Nanobody variants against a predicted nucleotidyltransferase from Bacillota

The starting design was a 125-residue nanobody (VHH) that lay across helices, strands and loops of a predicted nucleotidyltransferase from Bacillota, touching it with all three CDRs and part of its framework. Binding was never measured, and every structure and outcome here was computed. Residues are numbered sequentially along each chain, without an antibody numbering scheme.

Target sequence: MCRKSEFNIIIEQMKKIYEKAFGENLVRIFLYGSYARGDYNEFSDIDLAAIAKGDRITLQKILEEVWDEAADLGLEYDTIISPTVIPFDEFERYKEILPYYRNIEAEGVVISA

Starting design: QVQLQESGGGLVQPGGSLRLSCAASGFTLSNYAMSWVRQAPGEGREWVSYISPGKGRTYYADSVKGRFTIARDNVKNTLYLLMDSLKSDDTAVYYCARHGVIQPGDDDYHGETVWGQGTQVTVSS

Predicted starting complex, target first:
Amino acid sequence: MCRKSEFNIIIEQMKKIYEKAFGENLVRIFLYGSYARGDYNEFSDIDLAAIAKGDRITLQKILEEVWDEAADLGLEYDTIISPTVIPFDEFERYKEILPYYRNIEAEGVVISA
Amino acid sequence: QVQLQESGGGLVQPGGSLRLSCAASGFTLSNYAMSWVRQAPGEGREWVSYISPGKGRTYYADSVKGRFTIARDNVKNTLYLLMDSLKSDDTAVYYCARHGVIQPGDDDYHGETVWGQGTQVTVSS
């Protein structure tokens, strides 16, 4: 579990990691889950979802590299960071239908532009 | 239904070895980040080891580096923690945990980690 000041550092570093990985295809980054709701505990993951342009297979390959960087960062601050990516077209199509996407819309906090 | 079942704990002397197993059902283990976490009596949980999805890069807390090895068997859908050179400080309940999702598939997303029930490791002479 990390301190509040460390959480802010983690969020800023993850924004940079996502921006480097997806570049101009990055549309939005959501913080969601217990950290967005405010009901986290010492065992909660920091859950992040990027919305990015591109096909699912390409985005998933890039996400593997994001996971590696997130794991290094999480080890440094003794916490687990759980990044994911959602194709922009799928998110827009299904955000009112699929429970996962609806929950991100409903409780998520946008942390990027 | 997603389930994690740990086993392989027990009583061992200092310097001894154990292999913990975490049998996963209801999901493909290599699609998720997986970890081992331990909790000693009266203490909070301590992160021990982590394996990334896909390629399976491994990470270790400084307290166990060089002594513990996390491994994954995709045929058996089972996660392992190989523990060597055990010390009394390693006495704890060990949990496996499933984190992050590479792809939302048949599994509906929940933003929370899935935990096993734990297996006890006791290191004493």

Binder A33, Y50 and P53 gathered around target W67, while binder W47, Y50 and H99 covered target I80. In CDR2, R57 formed a salt bridge with target D68, and Y59 hydrogen-bonded to that residue's backbone. In CDR3, H99 and T113 hydrogen-bonded to target D45, and P104 rested on target Y100. Framework residues R45 and W115 lay against target F43. Each variant was made from, and compared with, the best design so far, called the baseline.

With Y to M at position 109, E to W at position 112 and T to E at position 113, predicted engagement of the target waned. In CDR3, Y109 had grazed target Y32, D47 and Y100, E112 had grazed target R37, and T113 had bonded to target D45. The variant could not be placed reliably. A glutamate near that aspartate may have been repelled, but the replacements were not separated.

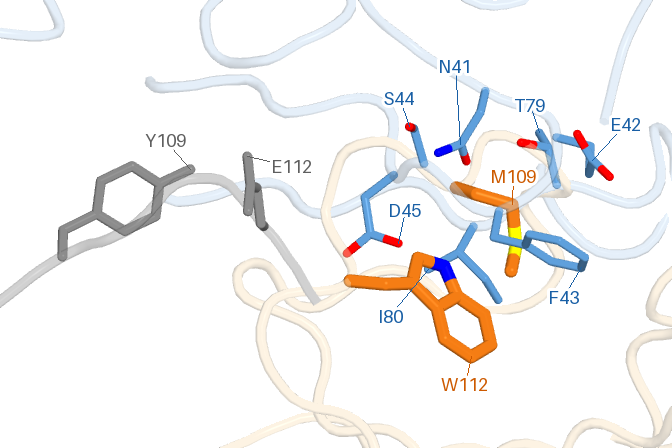
Y to M at position 109 and E to W at position 112, laid onto the earlier pose near target F43 and D45, with old side chains gray, new ones orange and target residues blue. The close-ups each come from a single predicted structure, whose polar contacts are dashed; the text counts only contacts that most of the models share.

The computed outcome of G to W at position 100 and P to L at position 104 was a loss of engagement. Binder G100 had sat lightly against target W67 and S82, and binder P104 against target Y100. No dependable pose emerged, so it is only an inference that this part of CDR3 lacked room for tryptophan.

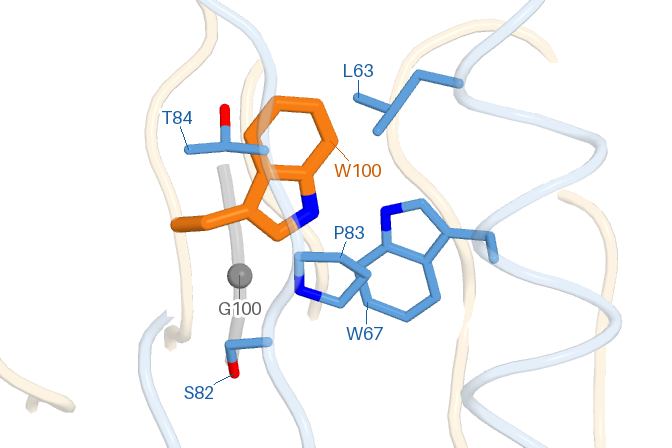
G to W at position 100, near target W67, S82 and T84.

The pair S to D at position 52 and Y to F at position 109 underperformed the baseline in prediction, and its placement was uncertain. S52 in CDR2 had brushed target D68, so aspartate may have brought like charges together. Phenylalanine also removed the binder hydroxyl from a ring near target Y32 and D47. Either change could have mattered.

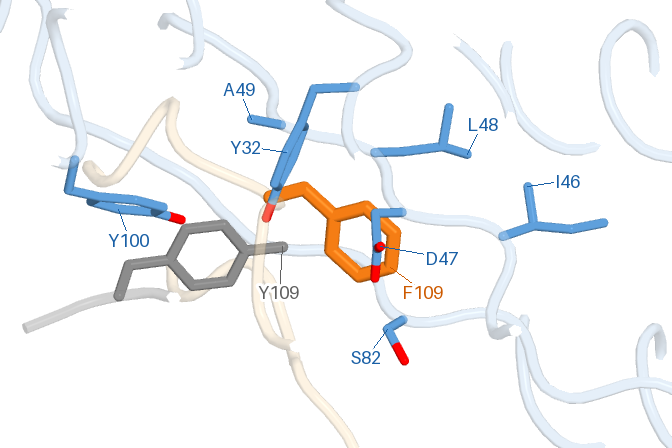
Y to F at position 109, laid onto the earlier pose near target Y32, D47 and Y100.

For H to L at position 99 with Y to D at position 109, predicted affinity was lower. Binder H99 had both covered target I80 and hydrogen-bonded to target D45, and a leucine side chain cannot make that bond. The new aspartate also put a negative charge at a position near target D47. Without a trustworthy pose, both explanations remained tentative.

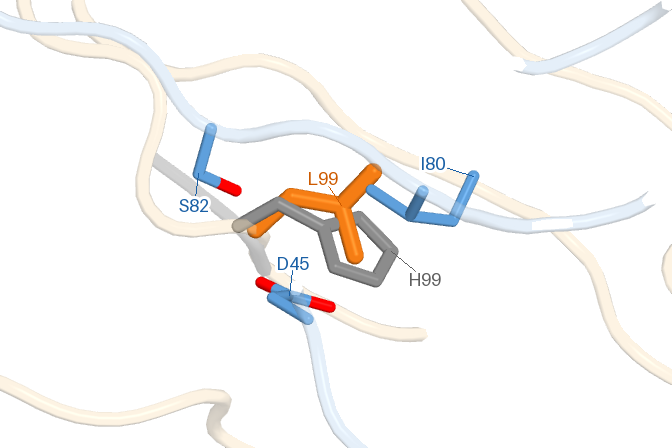
H to L at position 99, laid onto the earlier pose near target D45, I80 and S82.

P to L at position 104 and D to I at position 106 made the nanobody a tighter predicted partner. Binder D106 had made no consistent contact, whereas isoleucine settled against target E90, Y94 and L98. Position 104 left target Y100, and its leucine only skimmed target R56 and Q60. A backbone hydrogen bond to target Q60 passed from binder I102 to Q103. Burial of the isoleucine plausibly helped, perhaps in a loop freed by losing proline. Both replacements entered the baseline.

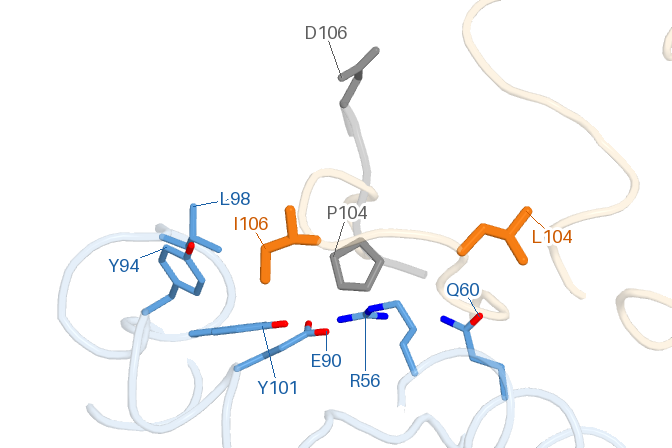
D to I at position 106 and P to L at position 104, with the old binder laid onto the new pose near target R56, Q60, Y94 and L98.

Incorporating L to T at position 104, G to Q at position 105 and E to K at position 112 left expected affinity about the same. Binder positions 104 and 105 touched target R56 only lightly, before and after. Binder E112 had paired with target R37 while lying close to the like charge of target D47, and lysine kept neither contact, so the effects may have cancelled. Binder Q103 gained a backbone hydrogen bond to target R56, but the baseline was retained.

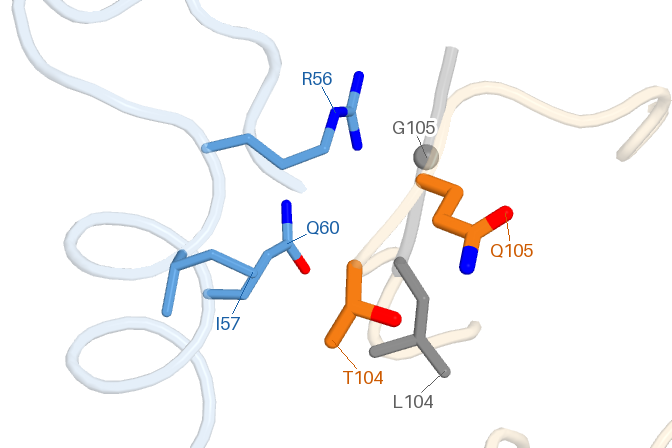
L to T at position 104 and G to Q at position 105, near target R56, I57 and Q60.

After Q to G at position 103, L to P at position 104 and Y to D at position 109, modelled engagement fell sharply. Binder Q103 had leaned on target R56 and made a backbone bond to target Q60, while binder Y109 had rested on target Y100. No reliable pose was found. Removing both side chains while restoring proline may have disrupted the way CDR3 lay.

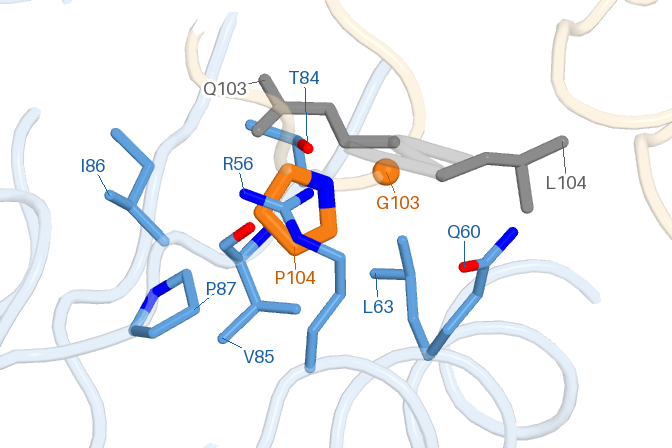
Q to G at position 103 and L to P at position 104, near target R56, Q60 and V85.

The predicted result of R to Y at position 57, G to F at position 100 and Y to V at position 109 was a large loss. Binder R57 had lain against target D68, and binder Y109 against target Y100. The new contacts could not be established. A bulky ring at position 100 may again have crowded target W67 and S82, although a positive charge and an aromatic contact were removed too.

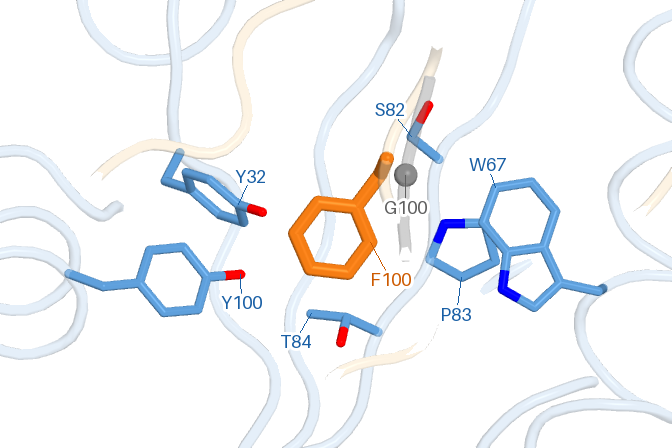
G to F at position 100, near target W67, S82 and T84.

The set I to F at position 106, Y to F at position 109 and E to M at position 112 fell far short of the baseline in prediction. It altered the CDR3 residues touching target L98 and Y100 and removed the charge that paired with target R37. The complex was too uncertain to show which mattered, but hydrophobic character alone appeared insufficient.

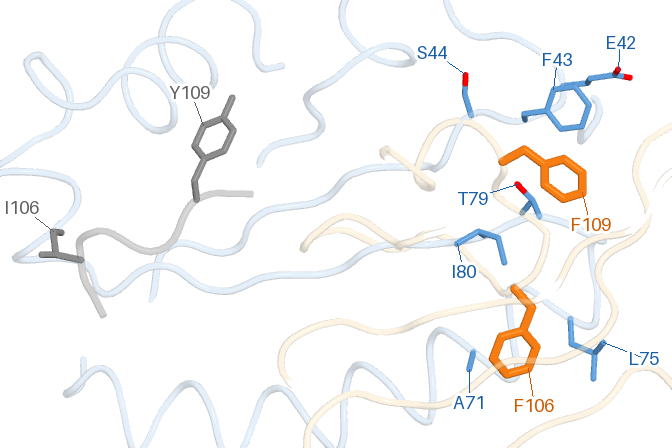
I to F at position 106 and Y to F at position 109, laid onto the earlier pose, with target F43, L75 and I80.

With H to Y at position 99, G to Y at position 105 and H to V at position 110, computed affinity was lower. Binder Y99 still covered target I80 but lost histidine's hydrogen bond to target D45, a plausible cause of the decline. Binder Y105 merely grazed target R56, and binder V110 met target Y100 as histidine had. A new backbone bond between binder Q103 and target R56 did not compensate.

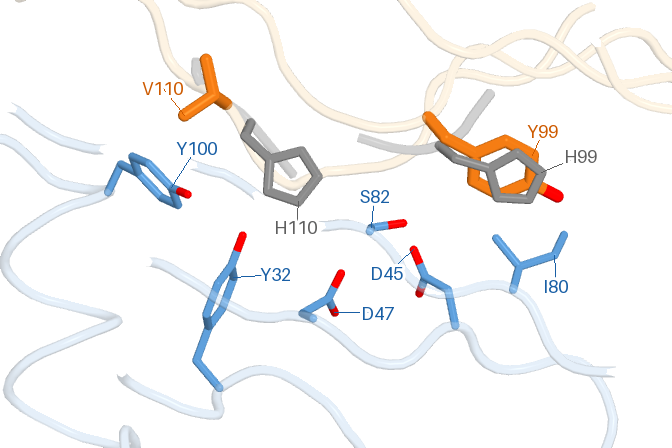
H to Y at position 99 and H to V at position 110, near target D45, I80 and Y100.

Y to R at position 59, G to N at position 100 and L to V at position 104 produced a looser predicted partner. Position 59 exchanged its contact with target A71 and its bond to the target D68 backbone for a salt bridge to target D72 and contacts with target D68 and L75. Binder N100 and V104 made only glancing contacts. Framework W47 gained contacts, but binder Y50 left target I80, binder P53 left target W67, and binder H99 lost its bond to target D45. These central losses probably outweighed the new salt bridge.

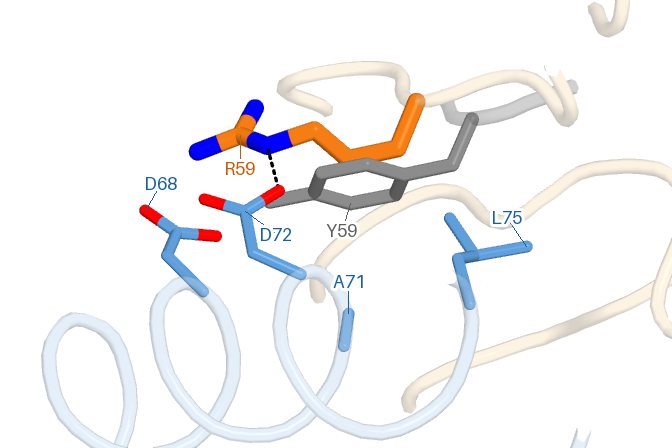
Y to R at position 59, near target D68, A71, D72 and L75.

Introducing Y to V at position 59 and G to N at position 100 greatly reduced expected affinity and left no credible pose. Valine is short and lacks the hydroxyl with which tyrosine could bond to the target D68 backbone. The same asparagine had appeared in the previous losing variant, so it may have contributed.

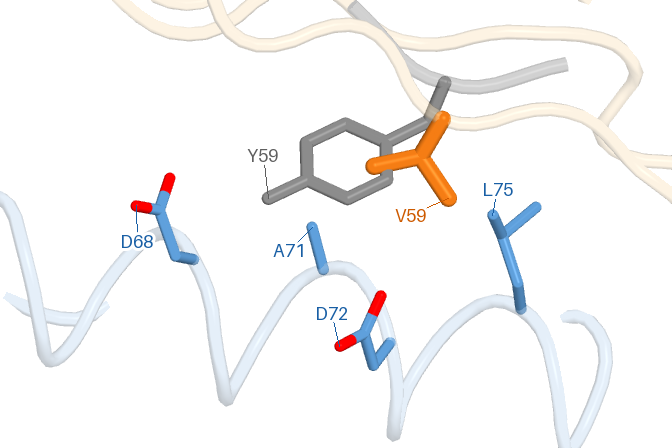
Y to V at position 59, near target D68, A71, D72 and L75.

With N to G at position 31, V to G at position 101 and D to Y at position 108, predicted engagement intensified. Binder D108 had made no lasting contact, whereas tyrosine lay against target Y100. Binder V101 had only brushed target L63, W67, P83 and T84, while glycine made a backbone hydrogen bond to target W67. Position 31 in CDR1 had no steady contact either way, and binder W47 left target I80. The added ring and a more flexible CDR3 were both plausible contributors. All three replacements were carried forward.

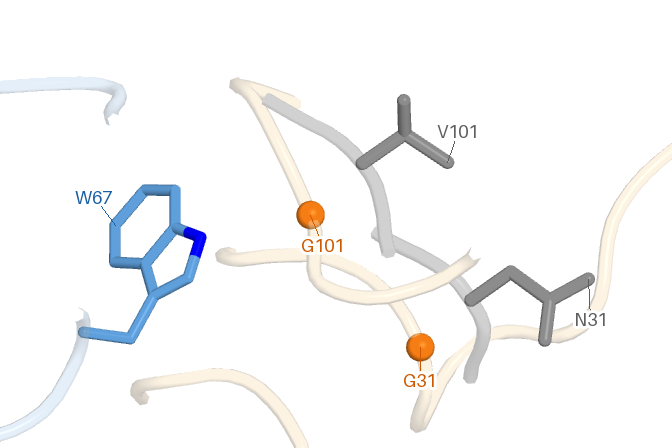
V to G at position 101 and N to G at position 31, with target W67.

The modelled outcome of G to V at position 101, L to P at position 104 and I to D at position 106 was a heavy loss. In the baseline, binder G101 had bonded to target W67, and binder I106 had touched target L98. Binder L104 had by then nestled against target R56, Q60 and V85, with a backbone bond to R56. Restoring the starting residues left the pose unresolved, which suggested that their replacements mattered as a group.

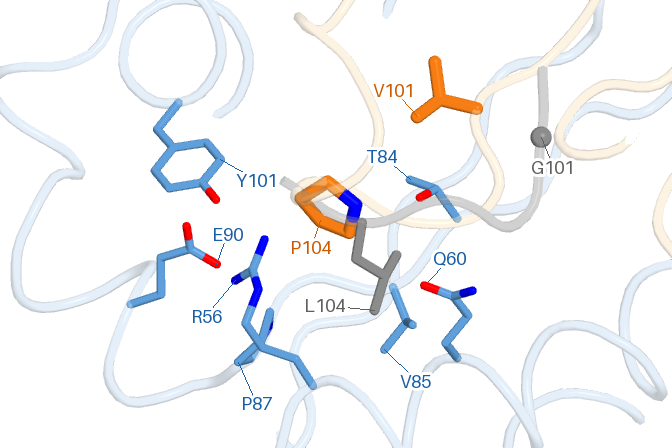
L to P at position 104 and G to V at position 101, laid onto the earlier pose near target R56, Q60 and V85.

Together, A to L at position 33, Y to D at position 50 and Y to W at position 59 greatly underperformed the baseline in prediction. Binder L33 kept the contact with target W67 and reached target I80. However, binder Y50 had covered target A71 and I80, and aspartate scarcely reached the latter. Binder W59 retained target L75 but lost tyrosine's contact with target A71 and hydrogen bond to target D72. The two tyrosines appeared better suited to this largely nonpolar patch with an acidic edge.

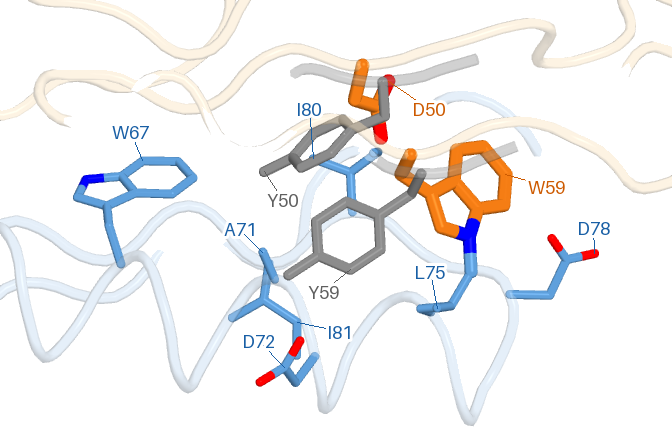
Y to W at position 59 and Y to D at position 50, near target A71, D72, L75 and I80.

For P to Y at position 53, I to L at position 102 and G to R at position 111, predicted affinity was much lower. Binder P53 had touched target W67. The larger tyrosine bonded to the target Q60 backbone and spread over target L63, E64 and W67, the surface binder I102 had occupied. Binder L102 instead met target Q60, and position 111 moved from near target Y32 and D47 onto target Y100. The whole pose shifted, suggesting that the new contacts came at the expense of the existing fit.

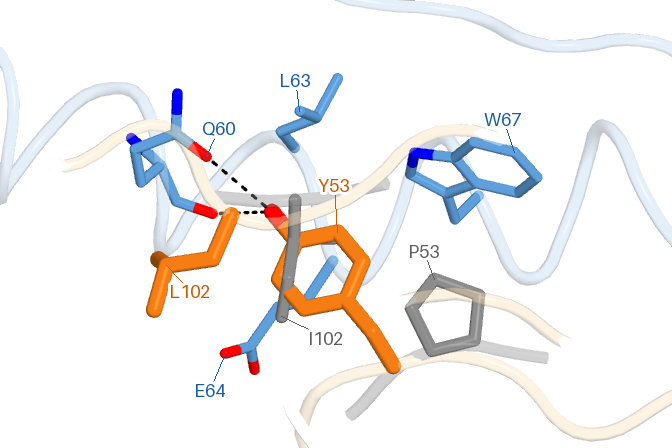
P to Y at position 53 and I to L at position 102, near target Q60, L63, E64 and W67.

K to N at position 55, R to H at position 57 and Y to L at position 108 made a looser partner in the model. Position 55 went from no steady contact to grazing target E64 and D68. Binder H57 hydrogen-bonded to target D68 but lacked arginine's salt bridge to target D72. Binder L108 lost target Y100, and binder Y50 left target I80. Less positive charge beside an acidic helix, the missing ring, or both could explain the decline.

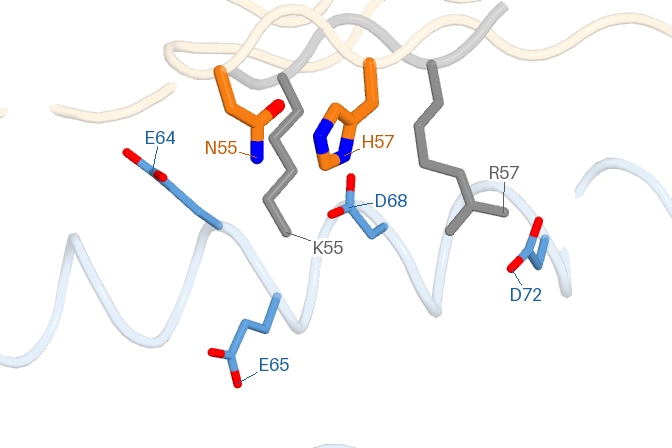
R to H at position 57 and K to N at position 55, near target E64, E65, D68 and D72.

Incorporating L to P at position 104, I to S at position 106 and Y to D at position 108 reduced expected affinity. Position 104 abandoned target R56, Q60 and V85 for target Y100, as in the starting design. Binder S106 lost target L98, and binder D108 only skimmed target Y100. Small polar side chains seemed poor substitutes on these nonpolar surfaces, though proline may also have redirected the loop.

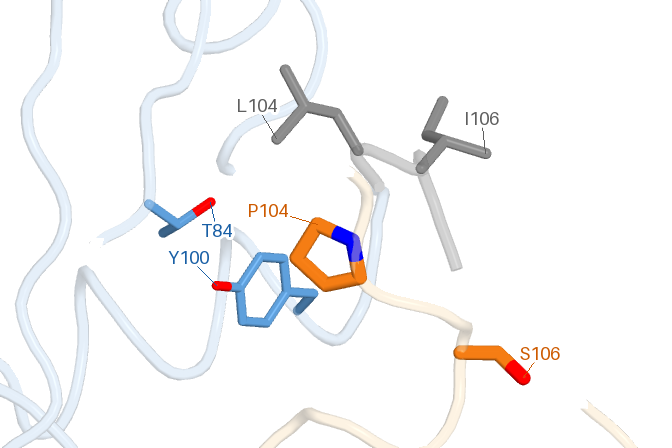
L to P at position 104 and I to S at position 106, with the old binder laid onto the new pose near target T84 and Y100.

With S to T at position 52, H to G at position 110 and T to V at position 113, predicted engagement intensified greatly. All three positions touched the target only lightly, before and after. Binder T52 remained near target D68 and also brushed W67 and A71. Binder G110 remained near target Y100 and added Y32, while binder V113 remained near target D45 and added F43. These small changes did not explain so large a gain, although glycine may have let CDR3 settle differently. All three replacements were kept.

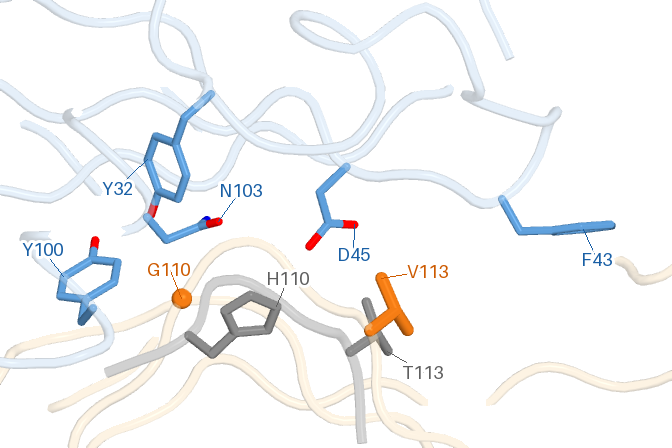
H to G at position 110 and T to V at position 113, near target Y32, F43, D45 and Y100.

That variant was the best overall, with a confidently modelled interface and far better predicted binding than the start. It differed from the starting design by G31, T52, G101, L104, I106, Y108, G110 and V113.

Final design: QVQLQESGGGLVQPGGSLRLSCAASGFTLSGYAMSWVRQAPGEGREWVSYITPGKGRTYYADSVKGRFTIARDNVKNTLYLLMDSLKSDDTAVYYCARHGGIQLGIDYYGGEVVWGQGTQVTVSS

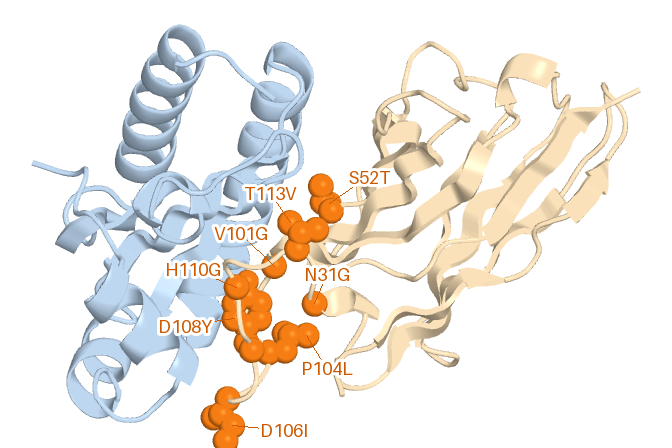
The whole final complex, with the target pale blue, the binder pale orange and side chains that differ from the start as orange spheres.

The predictions favored a binder that covered the target's nonpolar surface with closely fitting side chains. Compact binder A33 and P53 met target W67, and aromatic binder W47, Y50 and Y59 met target L75, I80 and A71, respectively. Framework R45 and W115 held target F43, and binder H99 combined contact with target I80 and a hydrogen bond to target D45. The acidic helix appeared to favor positive charges and hydrogen-bond donors in CDR2, where K55 paired with target E65 and D68, and R57 and Y59 engaged target D72.

In CDR3, the predictions favored glycines at positions 100 and 101, whose backbones bonded to target S82 and T84. Hydrophobic binder I102 lay on target Q60 and L63, polar binder Q103 bonded to target R56, Q60 and Y101, and binder Y108 and Y109 both met target Y100. Binder L104 and I106 arrived with one gain, and T52, G110 and V113 with the largest, though none was a main contact in the final model.

The predictions disfavored variants that put a side chain at binder position 100, replaced binder H99, Y59 or Y109, restored proline at position 104, or removed positive charge from CDR2. The same held for those adding bulk at position 53 or acidic residues at positions 50, 52, 109 or 113. Because replacements were always made in groups, each of these single-position preferences remained an inference.